Researcher: The binder covers a patch of the ribonuclease P protein component from Hahellaceae where helix, strand and loop residues form a hydrophobic surface bordered by charged and polar side chains.

The target sequence is MGMNESFPRVARLLAKRDFSTVFEDNHFKRNAPQVLMLCHRPADPDQASGSRLGVIVAKKQVKRAHERNRLKRLAREQFRVLRSELPTADIVMLFRHPAQFCSNAELSEILRKHLLGLQRKYQDVQASLESQ

The starting minibinder, 86 residues long, is GVSPEEFDEAEEEIEELLEELARKGAPPSKVADAARRARRILFYLYFPEMYDMSKKEMKKALKEFSKEFPELAKVLEKLVEEDEKN

The two are predicted to dock like this:
Amino acid sequence: MGMNESFPRVARLLAKRDFSTVFEDNHFKRNAPQVLMLCHRPADPDQASGSRLGVIVAKKQVKRAHERNRLKRLAREQFRVLRSELPTADIVMLFRHPAQFCSNAELSEILRKHLLGLQRKYQDVQASLESQ
Amino acid sequence: GVSPEEFDEAEEEIEELLEELARKGAPPSKVADAARRARRILFYLYFPEMYDMSKKEMKKALKEFSKEFPELAKVLEKLVEEDEKN
Repeated sequence: MGMNESFPRVARLLAKRDFSTVFEDNHFKRNAPQVLMLCHRPADPDQASGSRLGVIVAKKQVKRAHERNRLKRLAREQFRVLRSELPTADIVMLFRHPAQFCSNAELSEILRKHLLGLQRKYQDVQASLESQ
Repeated sequence: GVSPEEFDEAEEEIEELLEELARKGAPPSKVADAARRARRILFYLYFPEMYDMSKKEMKKALKEFSKEFPELAKVLEKLVEEDEKN
């Protein structure tokens, strides 16, 4: 059995408490009809093992299992591609009903823009802190 | 349950009230506590499966929350009513 090489365990948000922390204490949010992205930055990002992703596609939003799996796969793919460029943060992507009607290309671009928004947010903050 | 539209409306209203609380001079720790407690109930109503909390426990938390933050609690109480209609 192969390892989870495309989405390793260290990059996964697994525990319910990790999800609830992001829900309750998010520092960055990007909202679109297709997907809500919430981000929690740990108090000491230098001691964390990098960014982690949790993906939620509720049955009440997307009834067909193969559509839920497609959305999860696209989210994990975009995260994997950008992970080394992301700030240390816990990220939740919460998919909504309209997401299932997007093409792979359309949804991948939305997800990419959400993640790049996070990247730019913390690049601006980091630059400001270094300039003082 | 709570629809995506109802969730978005409540979330937006809660964030506006939290900003107002801060502008009125509430300490940052009090604003953070209010936010955490309000969001916990909000996300429970939208995603109960992500929480080890019963509806009875949620309503008790909301009642206690309303004593401290009545305006925020009112948004959540309205959402509880919408949840029970669905």

How do they meet?

Modeller: Every structure and outcome here is computed, with no measured affinity behind it. The binder's first helix faces target Lys29, Gln61 and Arg96. Its second helix and the following loop cover target Phe23, Glu24 and their surroundings.

Researcher: The first trial pairs M50I and Y51F in that loop. Binder Met50 rests on target Phe19 and Phe23, while Tyr51 lies against target Ser20 and Phe23 and hydrogen-bonds to Glu24. What happens?

Modeller: The pair scores far below the start. Ile50 meets target Phe23 and Ile56, Phe51 keeps only Phe23, and hydrogen bonds elsewhere rearrange. Losing the tyrosine hydroxyl may matter, but the two effects cannot be separated.

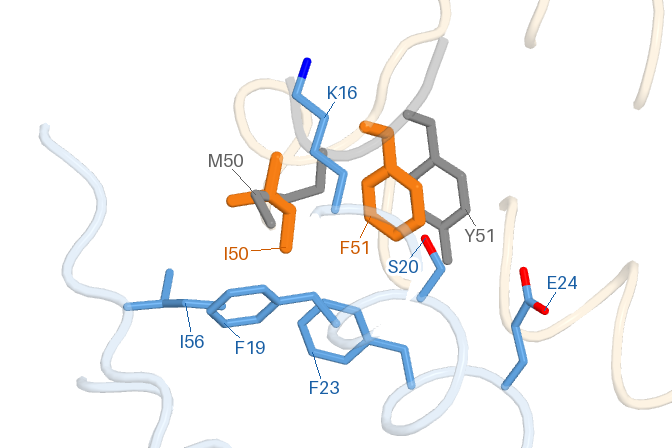
M50I and Y51F near target Phe19, Phe23, Glu24 and Ile56, with old side chains gray, new ones orange and target residues blue. These views use one predicted model apiece and draw its polar contacts as dashes; the description keeps to bonds found in a majority of the models.

Researcher: What about Y51T with E11L, replacing the first-helix glutamate that forms a salt bridge with target Lys29?

Modeller: That design is predicted to bind much more weakly. Leu11 only grazes target Leu36, and Thr51 hardly reaches target Lys16. The missing charge pair and the missing ring could both contribute.

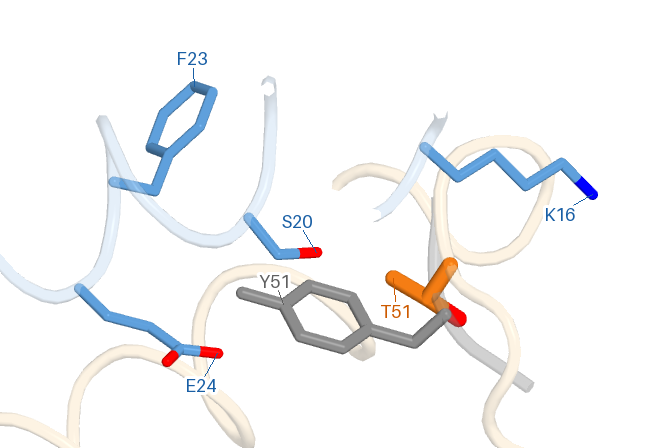
Y51T with target Lys16, Ser20, Phe23 and Glu24.

Researcher: In the binder's second helix, Ala35 brushes target Glu24, and Phe43 sits on target Phe23 and Leu38. How do A35H and F43L fare together?

Modeller: They make a far poorer predicted binder, with no reliable placement on the target. Leucine may underfill the ring's space, or histidine may crowd its neighbours, but neither idea is isolated.

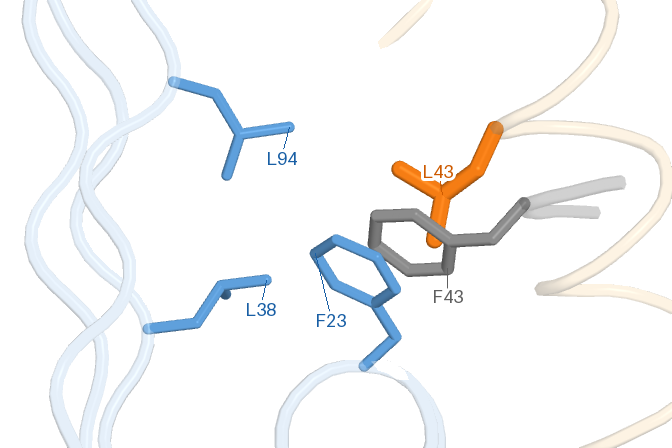
F43L with target Phe23, Leu38 and Leu94.

Researcher: Arg40, in the same helix, leans on target Glu24. What does R40N do?

Modeller: It is predicted to be severely damaging, and the binder's position becomes uncertain. A long, positive side chain probably suits this acidic spot in a way that short, neutral asparagine cannot.

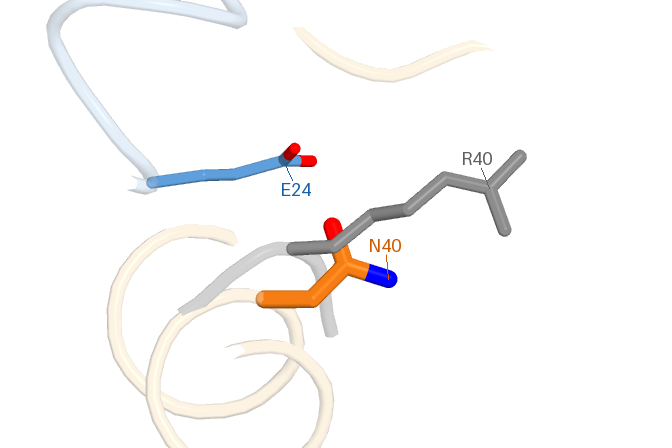
R40N beside target Glu24.

Researcher: And Y51L alone, replacing the loop tyrosine that touches target Ser20, Phe23 and Glu24?

Modeller: By the model, the design is much less likely to bind. No dependable bound arrangement emerges. Hydrophobicity alone seems insufficient here, since leucine offers neither the flat ring nor the hydroxyl.

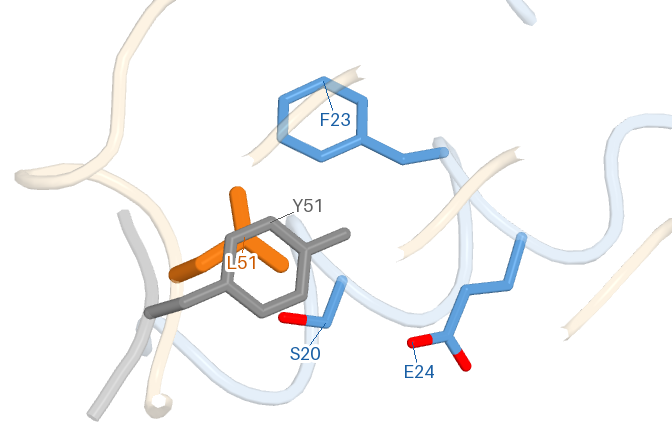
Y51L with target Ser20, Phe23 and Glu24.

Researcher: E11Q removes the binder's charge from the salt bridge with target Lys29. How does it compare?

Modeller: It scores about level with the start, which remains the best design so far. Gln11 lightly touches target Lys29, Leu36 and Leu38. The bridge appears dispensable, perhaps because water competes for both charges.

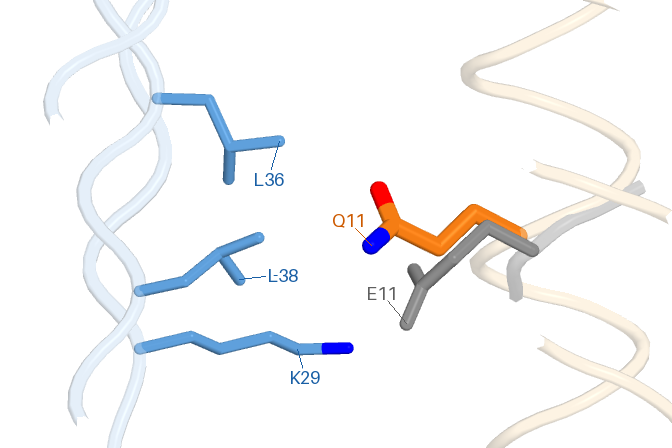
E11Q with target Lys29, Leu36 and Leu38.

Researcher: What of M50L, where the loop methionine contacts target Phe19 and Phe23?

Modeller: It is predicted to bind more weakly. Leu50 keeps target Phe23 and gains Ile56 but loses Phe19, as isoleucine does. These branched side chains may lack the reach to span both rings.

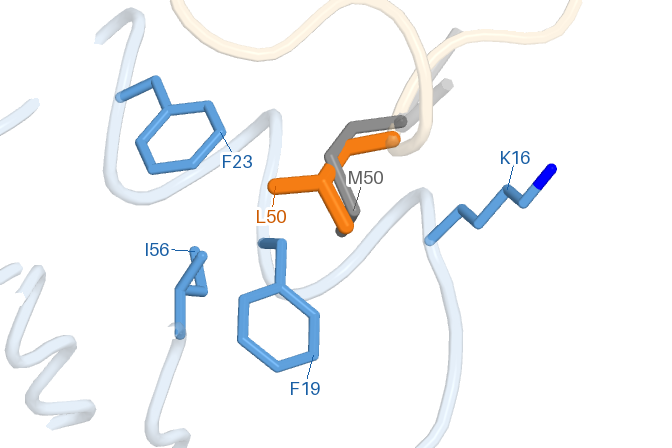
M50L among target Phe19, Phe23 and Ile56.

Researcher: Binder Glu49 hydrogen-bonds through its backbone to target Lys16. Suppose E49W comes with Y51N, replacing the tyrosine against target Phe23 and Glu24?

Modeller: The combination scores far below the start, and its placement is too uncertain to read contacts. Losing Tyr51 is a plausible cause, given Y51L, though the bulky tryptophan may add to it.

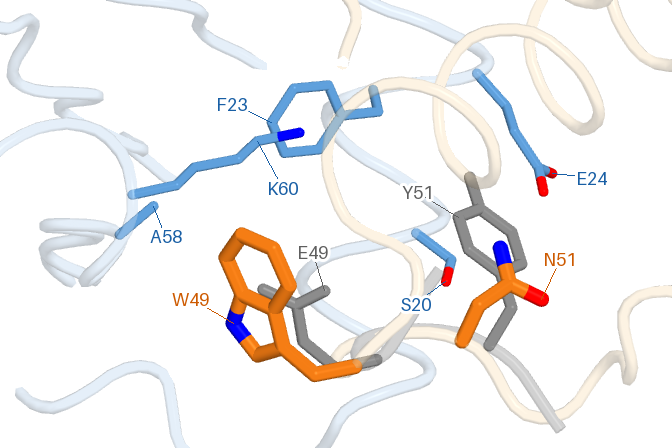
Y51N and E49W with target Ser20, Phe23, Glu24, Ala58 and Lys60.

Researcher: Binder Lys30, in the second helix, has no lasting target contact, while loop residue Phe47 nestles against target Phe23, Ile56 and Leu94. What do K30E and F47L give?

Modeller: A better predicted binder, which becomes the best design so far, so both mutations carry forward. Leu47 keeps the same partners, and Glu30 still makes no steady contact. Binder Asp8 gains a hydrogen bond to target Asn31 and Met50 reaches target Ile56, while Tyr46 loses its bond to target Gln61. The smaller leucine may let the loop settle, or the added negative charge may suit this basic target. Neither mutation can take the credit alone.

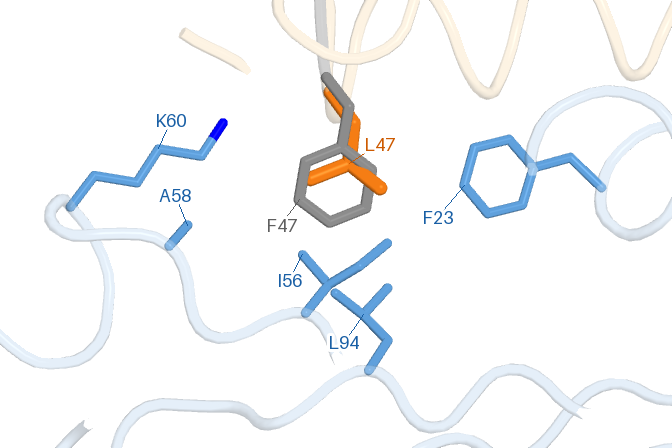
F47L among target Phe23, Ile56 and Leu94.

Researcher: In that design, binder Phe7 rests on target Leu36, and Arg36 lies along target Glu24 with a salt bridge to Asp25. What follows from F7R with R36Y?

Modeller: Predicted binding is much weaker, and the binder has no well-defined position. One mutation puts a charge at a hydrophobic contact and the other removes a charge facing acidic residues, so either could be responsible.

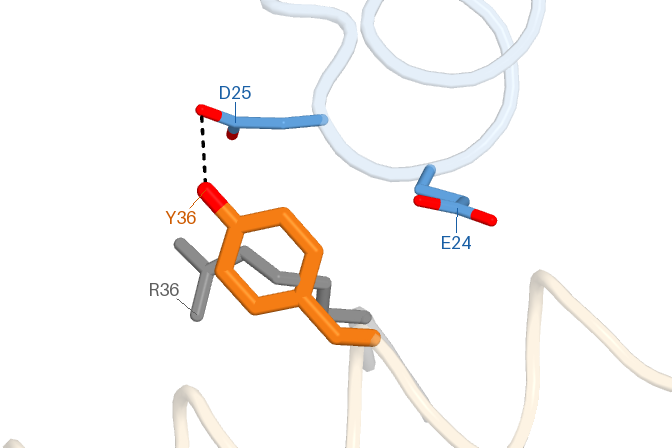
R36Y beside target Glu24 and Asp25.

Researcher: How about E49D, at the loop residue whose backbone bonds to target Lys16?

Modeller: It is predicted to be tolerated, without displacing the best design so far. Asp49 keeps that bond, plausibly because a backbone contact depends little on side-chain length. Binder Tyr46 loses its backbone bond to target Lys60 at no evident cost.

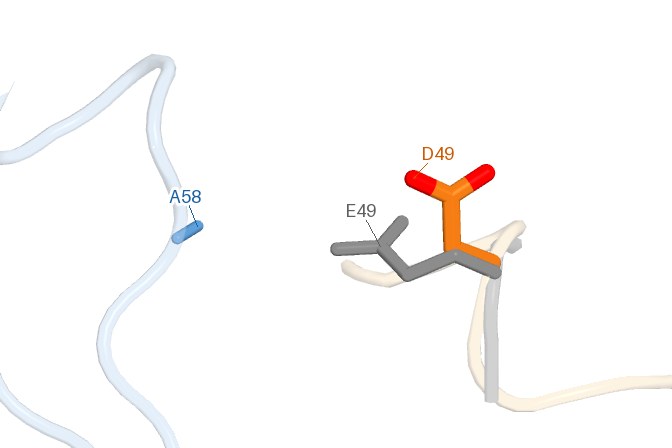
E49D near target Ala58.

Researcher: Binder Met50 now touches target Phe19, Phe23 and Ile56. What does M50W change?

Modeller: It scores about the same, so methionine stays. Trp50 keeps those partners and adds target Lys16, although binder Leu47 slips off target Ile56 and Arg36 off target Glu24. This fits the idea that position 50 needs enough reach to cover both target phenylalanines.

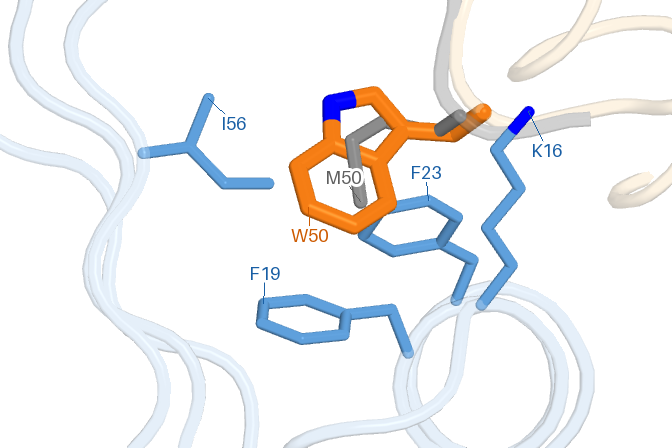
M50W among target Lys16, Phe19, Phe23 and Ile56.

Researcher: And D33Y, at a second-helix position with no persistent target contact?

Modeller: Predicted binding is essentially unchanged, and the mutation is not kept. Tyr33 also stays clear of the target, which probably explains the indifference.

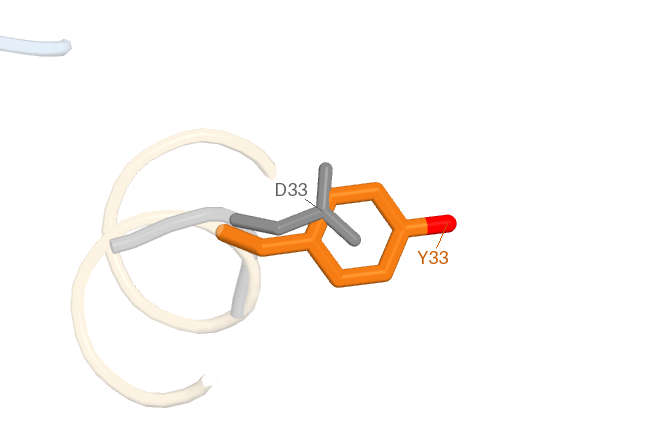
D33Y, with no target residue close enough to be drawn.

Researcher: Binder Tyr46 ends the second helix, lying on target Leu94 and bonding through its backbone to target Lys60. What about Y46E?

Modeller: It scores below the best design so far. Glu46 keeps the backbone bond and adds a salt bridge to target Lys60 and a hydrogen bond to Gln61, but leaves Leu94. Binder Phe7 also loses target Leu36, and Met50 trades target Ile56 for Lys16. The new polar contacts apparently fail to repay the lost hydrophobic ones.

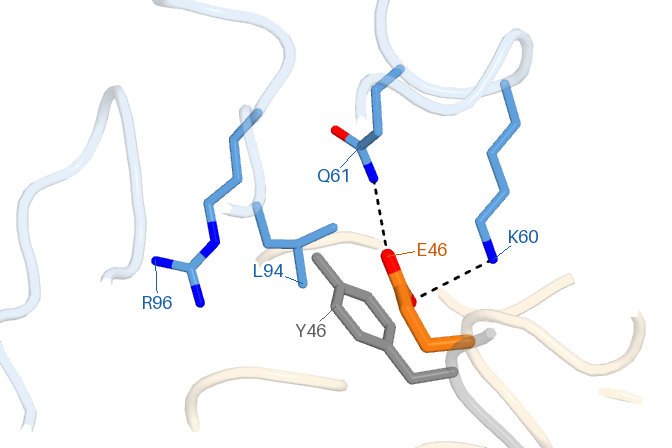
Y46E with target Lys60, Gln61, Leu94 and Arg96.

Researcher: Binder Asp8, in the first helix, hydrogen-bonds to target Asn31 and pairs with Arg96. What if D8Q accompanies Y51H, at the tyrosine on target Ser20, Phe23 and Glu24?

Modeller: The model finds that design far less likely to bind. Gln8 only skims target Arg96, and His51 makes faint contact with target Lys16, Ser20 and Glu24. Binder Phe43 shifts off target Leu38 and Met50 off target Phe23, suggesting that loosening both sites disturbs the packing between them.

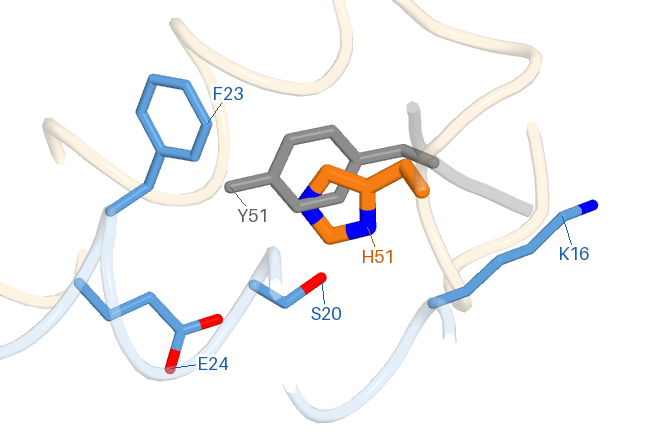
Y51H with target Lys16, Ser20, Phe23 and Glu24.

Researcher: Pro4, early in the binder's first helix, now sits against target Arg96. How does P4N do?

Modeller: It is predicted to bind more tightly and is carried forward in the new best design so far. Asn4 stays against target Arg96 and hydrogen-bonds to Gln61, while binder Tyr46 gains a bond to target Arg96. The amide probably helps by offering this polar edge hydrogen bonds that proline's side chain cannot.

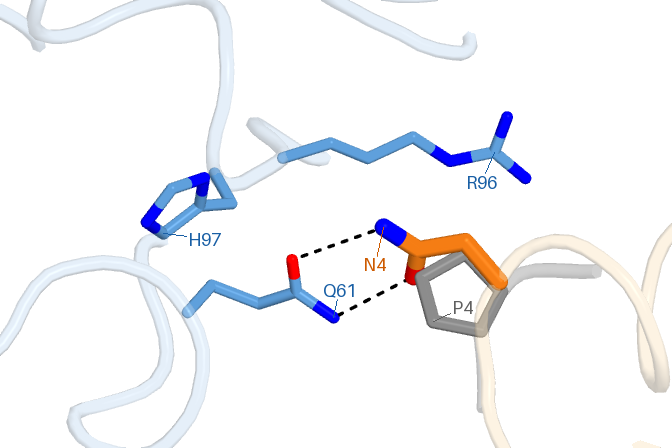
P4N with target Gln61, Arg96 and His97.

Researcher: Binder Glu11 pairs with target Lys29, and Leu47 contacts target Phe23, Ile56 and Leu94. What comes of E11R with L47W?

Modeller: Together they are predicted to be highly damaging. Arg11 puts a positive charge near target Lys29, and Trp47 retains only target Ile56. Repulsion and an oversized ring are both plausible causes.

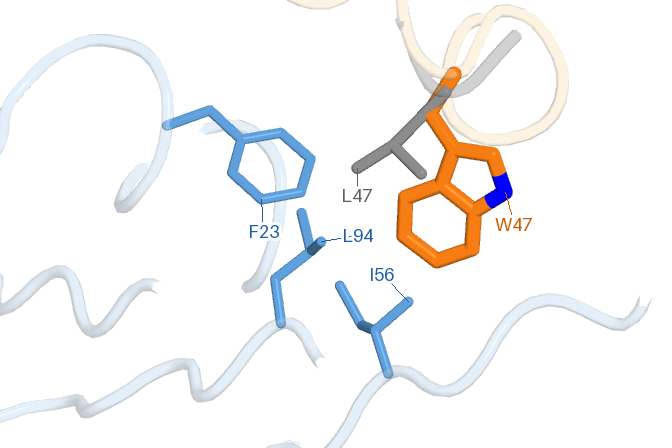
L47W among target Phe23, Ile56 and Leu94.

Researcher: Glu15, in the binder's first helix, just brushes target Lys29. What does E15D do?

Modeller: It scores on a par with the best design so far and is not retained. Asp15 forms a salt bridge with target Lys29, while binder Leu47 loses target Ile56. These may offset each other, or bridges to this lysine may simply be worth little.

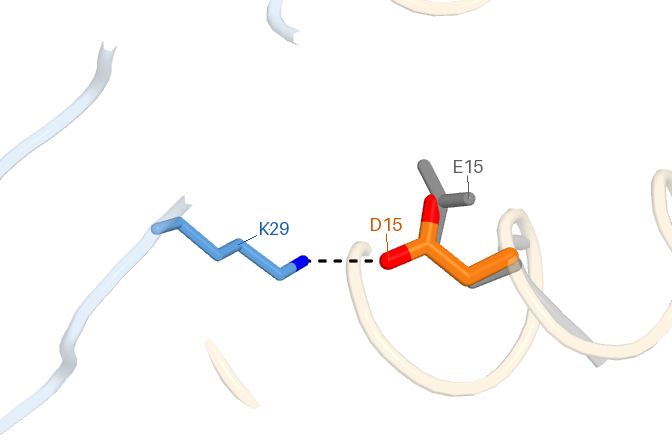
E15D beside target Lys29.

Researcher: Which design is best overall?

Modeller: The one carrying P4N, K30E and F47L. It scores far above the start, and its interface is predicted with confidence.

Its sequence is GVSNEEFDEAEEEIEELLEELARKGAPPSEVADAARRARRILFYLYLPEMYDMSKKEMKKALKEFSKEFPELAKVLEKLVEEDEKN

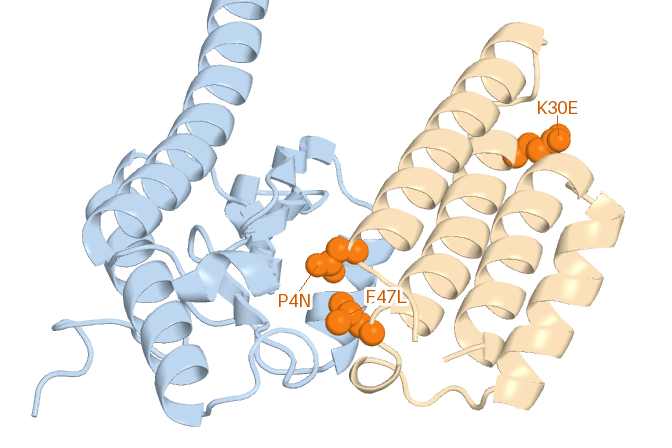
The whole final complex, with the target pale blue, the binder pale orange and the side chains changed by P4N, K30E and F47L as orange spheres.

Researcher: So what does this target want from a binder?

Modeller: The predictions favor a hydrophobic cluster around target Phe23: binder Phe43, a moderately sized residue such as leucine at 47, a far-reaching methionine or tryptophan at 50, and Tyr51, whose ring and hydroxyl suit the boundary with target Glu24. Around it, they favor binder Arg40 against target Glu24, Tyr46 on target Leu94, and Asn4 bonding to target Gln61. Support for binder Phe7, Asp8, Glu30, Arg36, Phe43 and Leu47 is less direct, coming from paired mutations, while positions 11, 15, 33 and 49 allow some variation.

They disfavor replacing binder Tyr51, putting a short neutral residue at 40 or a branched one at 50, and trading the ring at 46 for a salt bridge. They also argue against combining a positive charge at 11 with extra bulk at 47.